Side-chain edits in a nanobody against a molybdopterin dinucleotide-binding domain

Target, a molybdopterin dinucleotide-binding domain-containing protein from Gemmatimonadota: MSLASNPPLQVVAFWATRRGDPERGPLVRMRPDDAAERLLNEGDVAWIHGPRRNELATIALDATLPKGGIAVRDIAGLAVSEVVRLSRPDRPR

Starting binder, a nanobody (VHH): QVQLQESGGGLVQAGGSLRLSCAASGSFFGVLGMTWYRQAPGKQREWVATMKNDGSTEYASSVEGRFTLSRDNAKNTVYLQMNSLKPEDTAVYYCNLVEVRASYWGQGTQVTVSS

Predicted starting complex, target first:
């Protein structure tokens, strides 16, 4: 078992939802192996640390992405090609 | 909205085979791929295999050579042929469909491999 690591990730796609869309809000799609390296699972909430701000987002697995790439939804201040890091939030017990 | 239904699970002896199906229904916008995951009790969900929209496939190293993806576009169904099954393959198998704006999960189908 590897130790957890937190290498940077690159935004390879982003989109914004519209009123009426069935799923809305901040979300990061990432490869299952990238998520496992960061001890993240489907449905977890994580901080996304961008160049201008930090946002909370839900994690969704997407094995169609390239290694180290993420697709982001509804996260203001991010653009394609930007580099981010994810971290697990503090959790109440 | 998309719905996914897995089927084909069951009990099988080690060395045996099963074929899982994931049938998709509903409206789709730009499907990027369909993926099988599995989850054994007390463990994290594990990626198994992915078929991308262009038909290319990738497999986890633990199943490569034993599991094969195929699809029937007329039925909107992806199949996972599982051969040479081992007790370690015992899990609930989930299919996942990723499209441009959303992803969807099925309810899962139980596969149990006895020794």
């Amino acid at each position: 078992m590897s130790l957890a690591s937190n290498p940077p990730l690159q935004v390879v796609a982003f989109w914004a939802t519209r009123r009426g869309d069935p799923e809305r809000g901040p979300l990061v799609r990432m490869r299952p192996d990238d998520a496992a390296e960061r001890l993240l699972n489907e449905g977890d909430v994580a901080w996304i640390h961008g160049p201008r701000r930090n946002e909370l987002a839900t994690i969704a697995l997407d094995a169609t992405l390239p290694k180290g790439g993420i697709a982001v939804r509804d996260i203001a201040g991010l653009a394609v090609s930007e580099v981010v890091r994810l971290s697990r939030p503090d959790r109440p017990r | 909205q998309v719905q996914l239904q897995e089927s084909g699970g069951g009990l099988v002896q080690a060395g045996g085979s099963l074929r899982l199906s994931c049938a998709a229904s509903g409206s789709f916008f730009g499907v990027l791929g369909m993926t099988w995951y599995r989850q054994a009790p007390g463990k994290q969900r594990e990626w198994v295999a992915t078929m991308k929209n262009d038909g290319s496939t990738e497999y986890a190293s633990s199943v490569e050579g034993r599991f094969t993806l195929s699809r029937d576009n007329a039925k909107n169904t992806v199949y996972l042929q599982m051969n040479s099954l081992k007790p370690e393959d015992t899990a609930v198998y989930y299919c996942n469909l990723v499209e441009v704006r959303a992803s969807y999960w099925g309810q899962g189908t139980q596969v149990t491999v006895s020794s």

Numbering is sequential along each chain and follows no antibody scheme. The starting site mixes charged and nonpolar surface. Binder framework residues Y37 and W47 cover target P32, L61 and A63, while binder Q44 and W105 hydrogen-bond to target N41 and E42. CDR2 meets target R31, A63 and T64, and CDR3 lies against target R29 and D62.

All structures are computed, and each effect reported comes from a model's assessment of the interface, with nothing measured. Each step edits the reference, the best design so far, and its edits are kept only if they improve on it.

Step 1. L32K and G33Q in the binder, compared with the reference, produce much looser predicted binding. Both CDR1 residues originally graze target T64, and L32 also brushes target R29. The variant has no reliable pose. A lysine near that arginine could be repelled, and glutamine may need room that glycine does not, but the two effects cannot be separated.

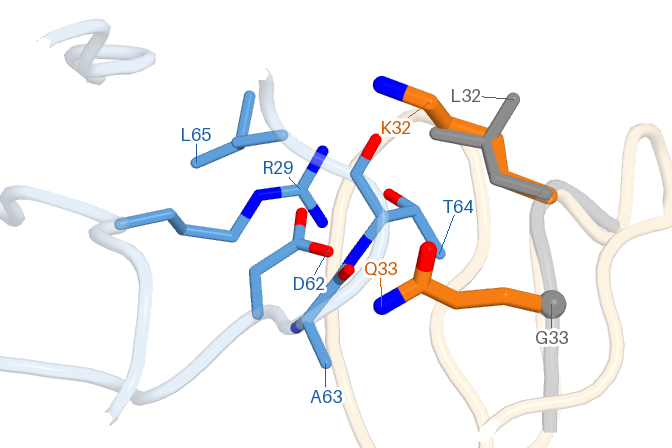
L32K and G33Q overlaid on the reference pose near target R29 and D62 to L65, with old side chains gray, new ones orange and target residues blue. Dashes in these pictures mark polar contacts in a single prediction; only those that persist from model to model count as bonds in the text.

Step 2. Model output for K52I with R101Y is severely impaired binding. In the reference, CDR2 residue K52 rests against target T64, and CDR3 residue R101 only skims target W15. The model cannot place the variant with confidence. The pair removes two positive charges and puts a branched, less adaptable side chain at position 52, and either edit could be responsible.

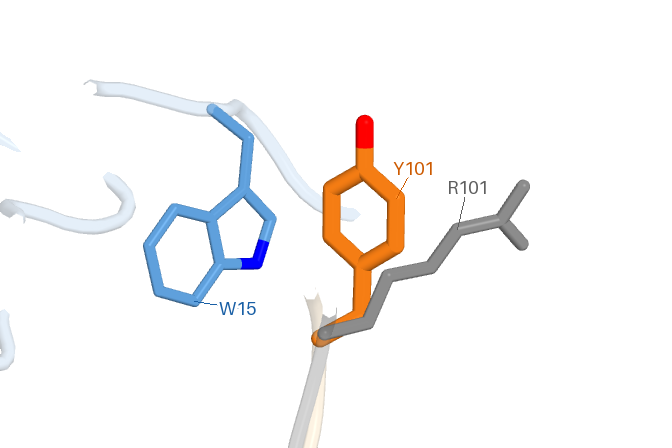
R101Y overlaid on the reference pose beside target W15.

Step 3. With F29T and R101Y, predicted binding comes out stronger than for the reference. Binder Y101 now packs against target W15, a plausible pairing of aromatic rings. Position 29 in CDR1 makes no lasting target contact as either residue, so any contribution from it is probably indirect. Neither edit is isolated, although tolerance of Y101 here points to K52I as the likelier problem in step 2. Both edits enter the reference.

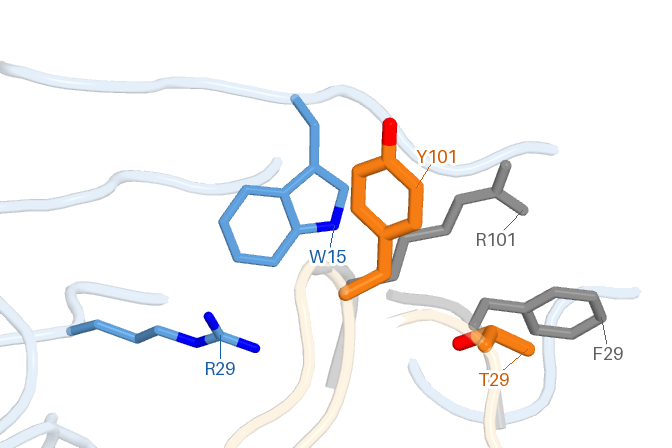
R101Y and F29T, with target W15 and R29.

Step 4. T50V and E58D, compared with the reference, produce much looser modelled binding. Both CDR2 contacts survive: V50 sits on target A63, and D58 keeps the salt bridge to target R31. Binder W47 gains contact with target A63, but binder A102 loses the backbone hydrogen bond it makes to target R29 in the reference. The shorter acid may shift the binder as it reaches for its partner, though the contacts hardly explain so large a loss.

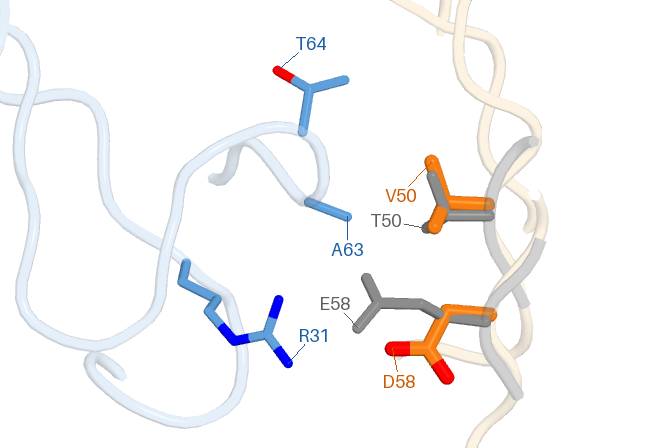
T50V and E58D, with target R31, A63 and T64.

Step 5. Model output for G33Q with V100W is greatly impaired binding, and no dependable complex forms. Binder G33 lies at the edge of target T64, and V100 hydrogen-bonds through its backbone to target R29. That bond needs no particular side chain, but a bulky indole could displace the loop that presents it. G33Q, shared with step 1, is equally suspect.

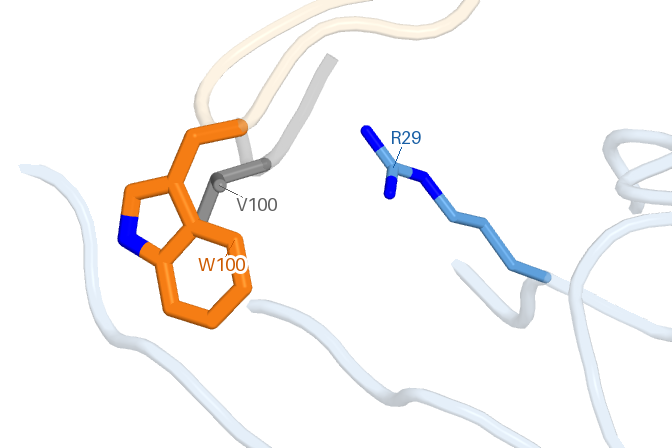
V100W overlaid on the reference pose beside target R29.

Step 6. With S56T and S103D, predicted binding comes out far weaker than for the reference. Binder S56 in CDR2 has no persistent target contact, and S103 in CDR3 only brushes target R29. An aspartate might be expected to suit that arginine, yet the variant's placement is uncertain. These sparse contacts do not explain the result.

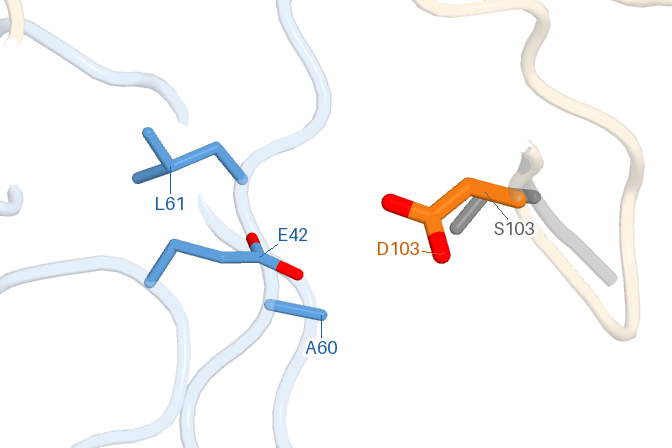
S103D overlaid on the reference pose near target E42, A60 and L61.

Step 7. A102M and S103Q, compared with the reference, produce looser predicted binding. M102 keeps the backbone bond to target R29 and adds packing on target P22 and E23, while Q103 lightly touches target R29 and A60 to D62. Binder W47 gains contact with target A63, but binder W105 loses its hydrogen bond to target E42. The longer side chains may buy peripheral contact at the cost of the framework's fit.

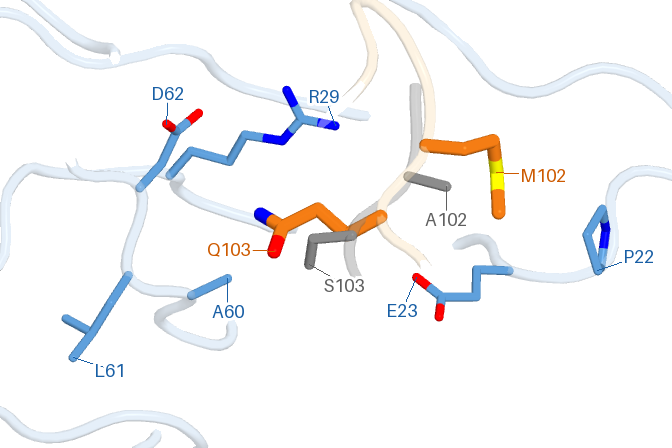
A102M and S103Q, with target P22, E23, R29 and A60 to D62.

Step 8. Model output for K52R with V98E is sharply impaired binding, with no trustworthy pose. Binder V98 in CDR3 normally packs on target D62, so glutamate would bring two acids together. Arginine preserves the charge of binder K52 but offers target T64 a broader end group. Repulsion at position 98 is a plausible cause, though it is not tested alone.

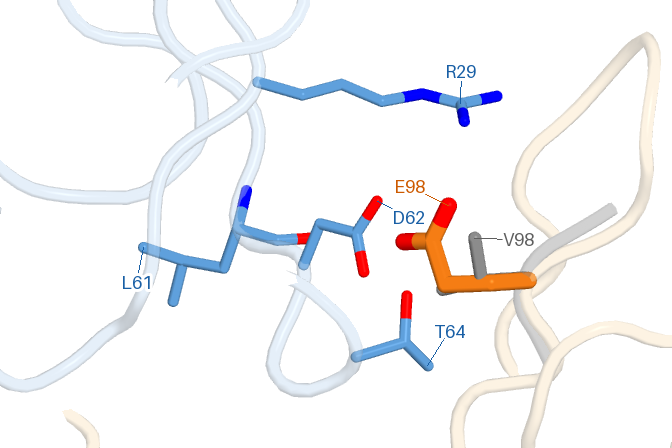
V98E overlaid on the reference pose near target R29, L61, D62 and T64.

Step 9. With K52A and V98Y, computed binding comes out far weaker than for the reference. The model again finds no convincing placement. Alanine removes most of the side chain that meets target T64, and tyrosine puts a large ring where valine fits against target D62. Lost packing, crowding or both could account for this.

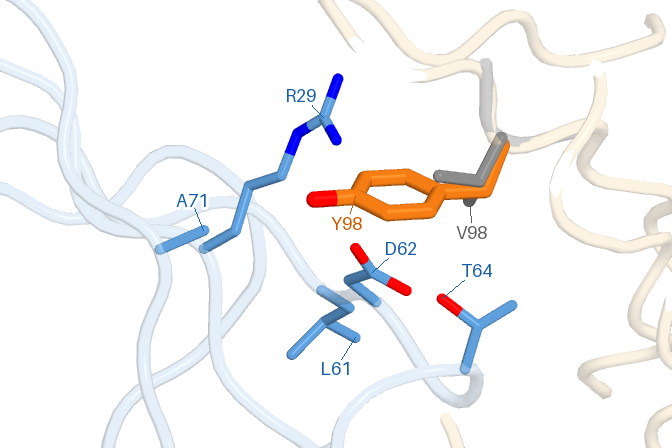
V98Y overlaid on the reference pose near target R29, L61, D62, T64 and A71.

Step 10. T35I and V100Y, compared with the reference, produce much looser predicted binding and leave the pose unresolved. Binder T35 in CDR1 makes marginal contact with target A63, and isoleucine adds bulk while removing its hydroxyl. As in step 5, an aromatic residue at position 100 may disturb the backbone bond to target R29, but a second edit again clouds the inference.

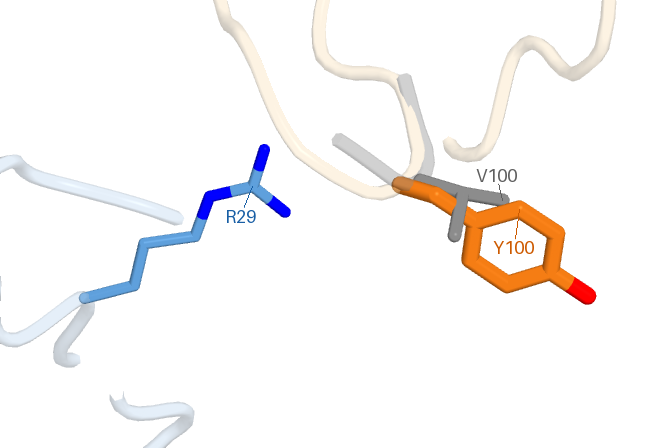
V100Y overlaid on the reference pose beside target R29.

Step 11. Model output for E99D with A102W is heavily impaired binding. Both CDR3 positions bond to target R29 through their backbones in the reference, whereas the variant docks without confidence. Shortening one side chain and greatly enlarging the other may alter the loop shape that aims these backbone groups at the arginine.

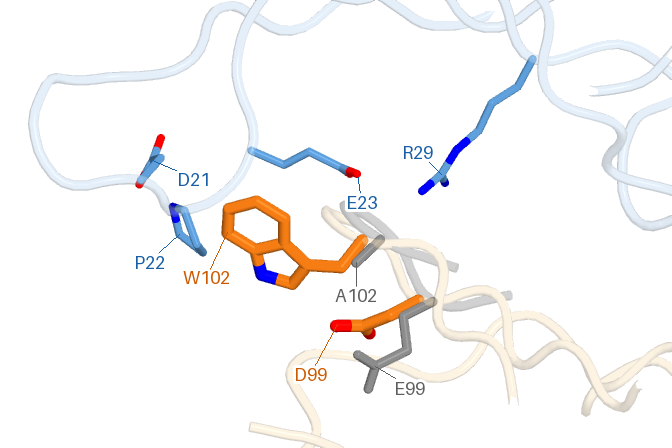
A102W and E99D, with target D21, P22, E23 and R29.

Step 12. With L32I and A102W, predicted binding comes out far weaker than for the reference, again without a credible pose. Binder L32 packs on target T64 in this reference, and isoleucine moves its branch closer to the backbone. The recurrence of A102W suggests that tryptophan fits poorly near target R29, but L32I may also contribute.

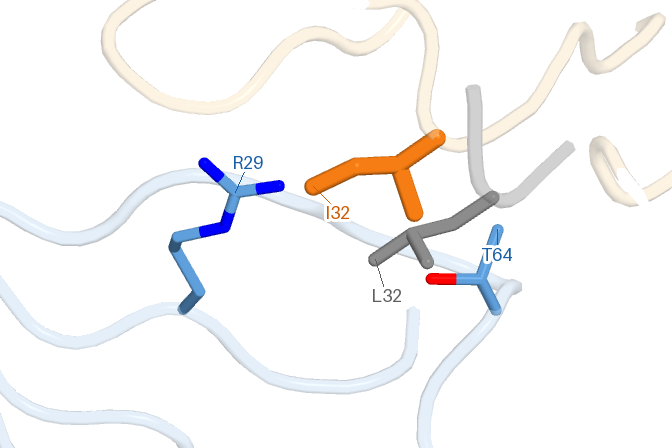
L32I, with target R29 and T64.

Step 13. V98R and A102D, compared with the reference, produce looser modelled binding. R98 forms a salt bridge with target D62, hydrogen-bonds to the backbone of target L61 and packs on target R29 and T64, but it also brings positive charge close to R29. D102 holds no steady contact. The backbone bonds from binder positions 99 and 102 to target R29 disappear, as does the bond from binder W105 to target E42. The new ion pair apparently does not repay these losses.

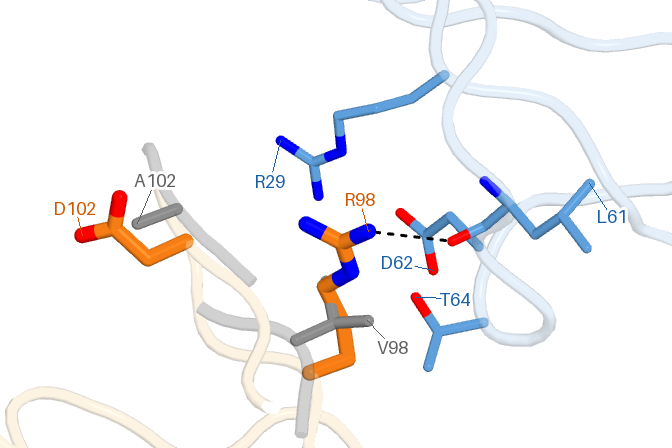
V98R and A102D, with target R29, L61, D62 and T64.

Step 14. Model output for Y101S with S103F is greatly impaired binding, and the binder's position becomes uncertain. Serine is probably too short to reproduce the packing of Y101 on target W15. Phenylalanine adds a ring where S103 only skims target R29 and could crowd the loop. Their separate costs are unknown.

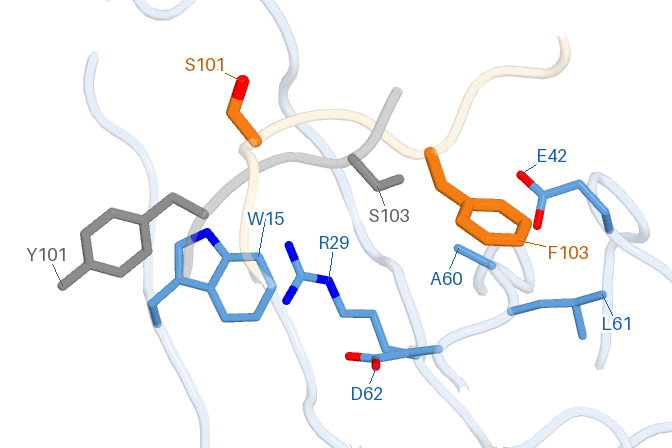
S103F and Y101S overlaid on the reference pose near target W15, R29, E42 and A60 to D62.

Step 15. With T50E and N96I, computed binding comes out far weaker than for the reference. No reliable complex emerges. Binder T50 rests on target A63, whose methyl group offers nothing to offset a buried charge. Binder N96, at the base of CDR3, just reaches target L61. Isoleucine might suit that neighbour, but it gives up an amide that could help shape the loop.

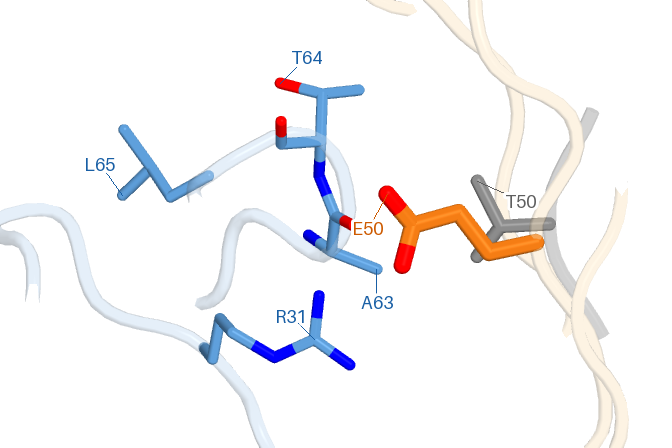
T50E overlaid on the reference pose near target R31, A63, T64 and L65.

Step 16. V100I and Y101R, compared with the reference, produce tighter predicted binding. I100 preserves the backbone bond to target R29. R101 packs on target W15 and R18, hydrogen-bonds to the backbone of target A16 and forms a salt bridge with target D21, which plausibly offsets the nearby positive charge of R18. The starting design also has R101, yet there it only grazes W15, so binder T29 or I100 may help position it. Both edits enter the reference.

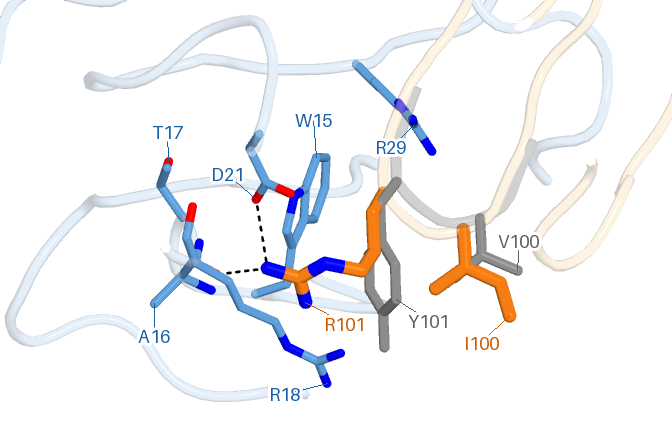
Y101R and V100I, with target W15 to R18, D21 and R29.

Step 17. Model output for L32W with E99Y is severely impaired binding, with no settled pose. Large rings replace the leucine that lies on target T64 and the glutamate whose backbone bonds to target R29. Crowding is a reasonable guess, as is the loss of a negative charge near that arginine.

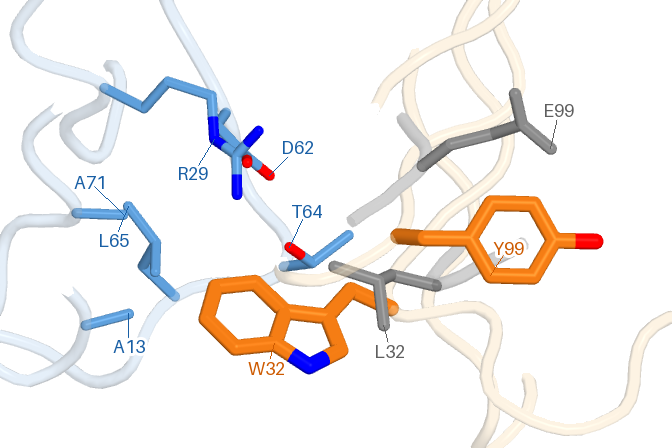
L32W and E99Y, with target A13, R29, D62, T64, L65 and A71.

Step 18. With L32I and V98I, predicted binding comes out far weaker than for the reference. I32 still packs on target T64, and I98 on target D62, so the contacts do not account for the drop. Even small changes of shape may matter in this patch.

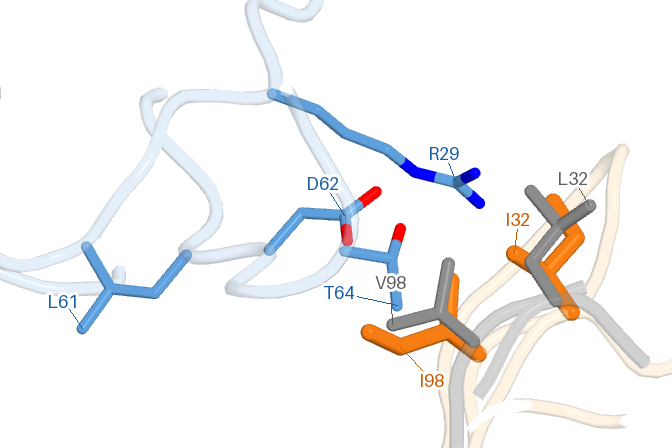
V98I and L32I, with target R29, L61, D62 and T64.

The best design is that of step 16, which differs from the start only by F29T and V100I, since position 101 returns to arginine. Its predicted binding is far better than the start's, and its modelled interface is moderately confident.

Final binder: QVQLQESGGGLVQAGGSLRLSCAASGSFTGVLGMTWYRQAPGKQREWVATMKNDGSTEYASSVEGRFTLSRDNAKNTVYLQMNSLKPEDTAVYYCNLVEIRASYWGQGTQVTVSS

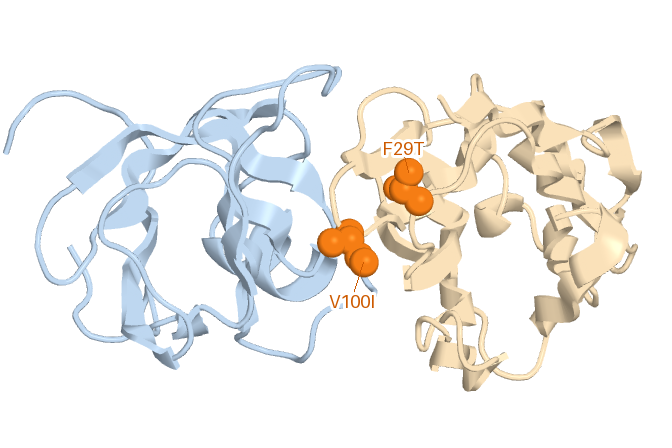
The final complex, with the target pale blue, the binder pale orange and side chains that differ from the start as orange spheres.

Against this target, the predictions favor a CDR3 whose backbone bonds to target R29 from positions 99, 100 and 102, with glutamate, a branched aliphatic residue and alanine there, respectively. Position 101 suits a side chain that can lie on target W15, and the best design uses an arginine that also reaches target D21. Binder position 29 is threonine in both improved designs, although it makes no steady contact.

The favored design also keeps binder V98 on target D62, L32 and K52 on target T64, T50 on target A63 and E58 paired with target R31. Framework aromatics complete the interface, with Y37 and W47 covering target P32, Y37 reaching target L61, and W105 bonding to target E42. The predictions argue against large rings at binder positions 32, 98 to 100, 102 and 103, new charges at 32, 50, 98, 102 and 103, enlarging G33, replacing K52, and added contacts that cost the bonds to target R29 or E42. Because every step pairs two edits, these preferences for individual positions remain inferences.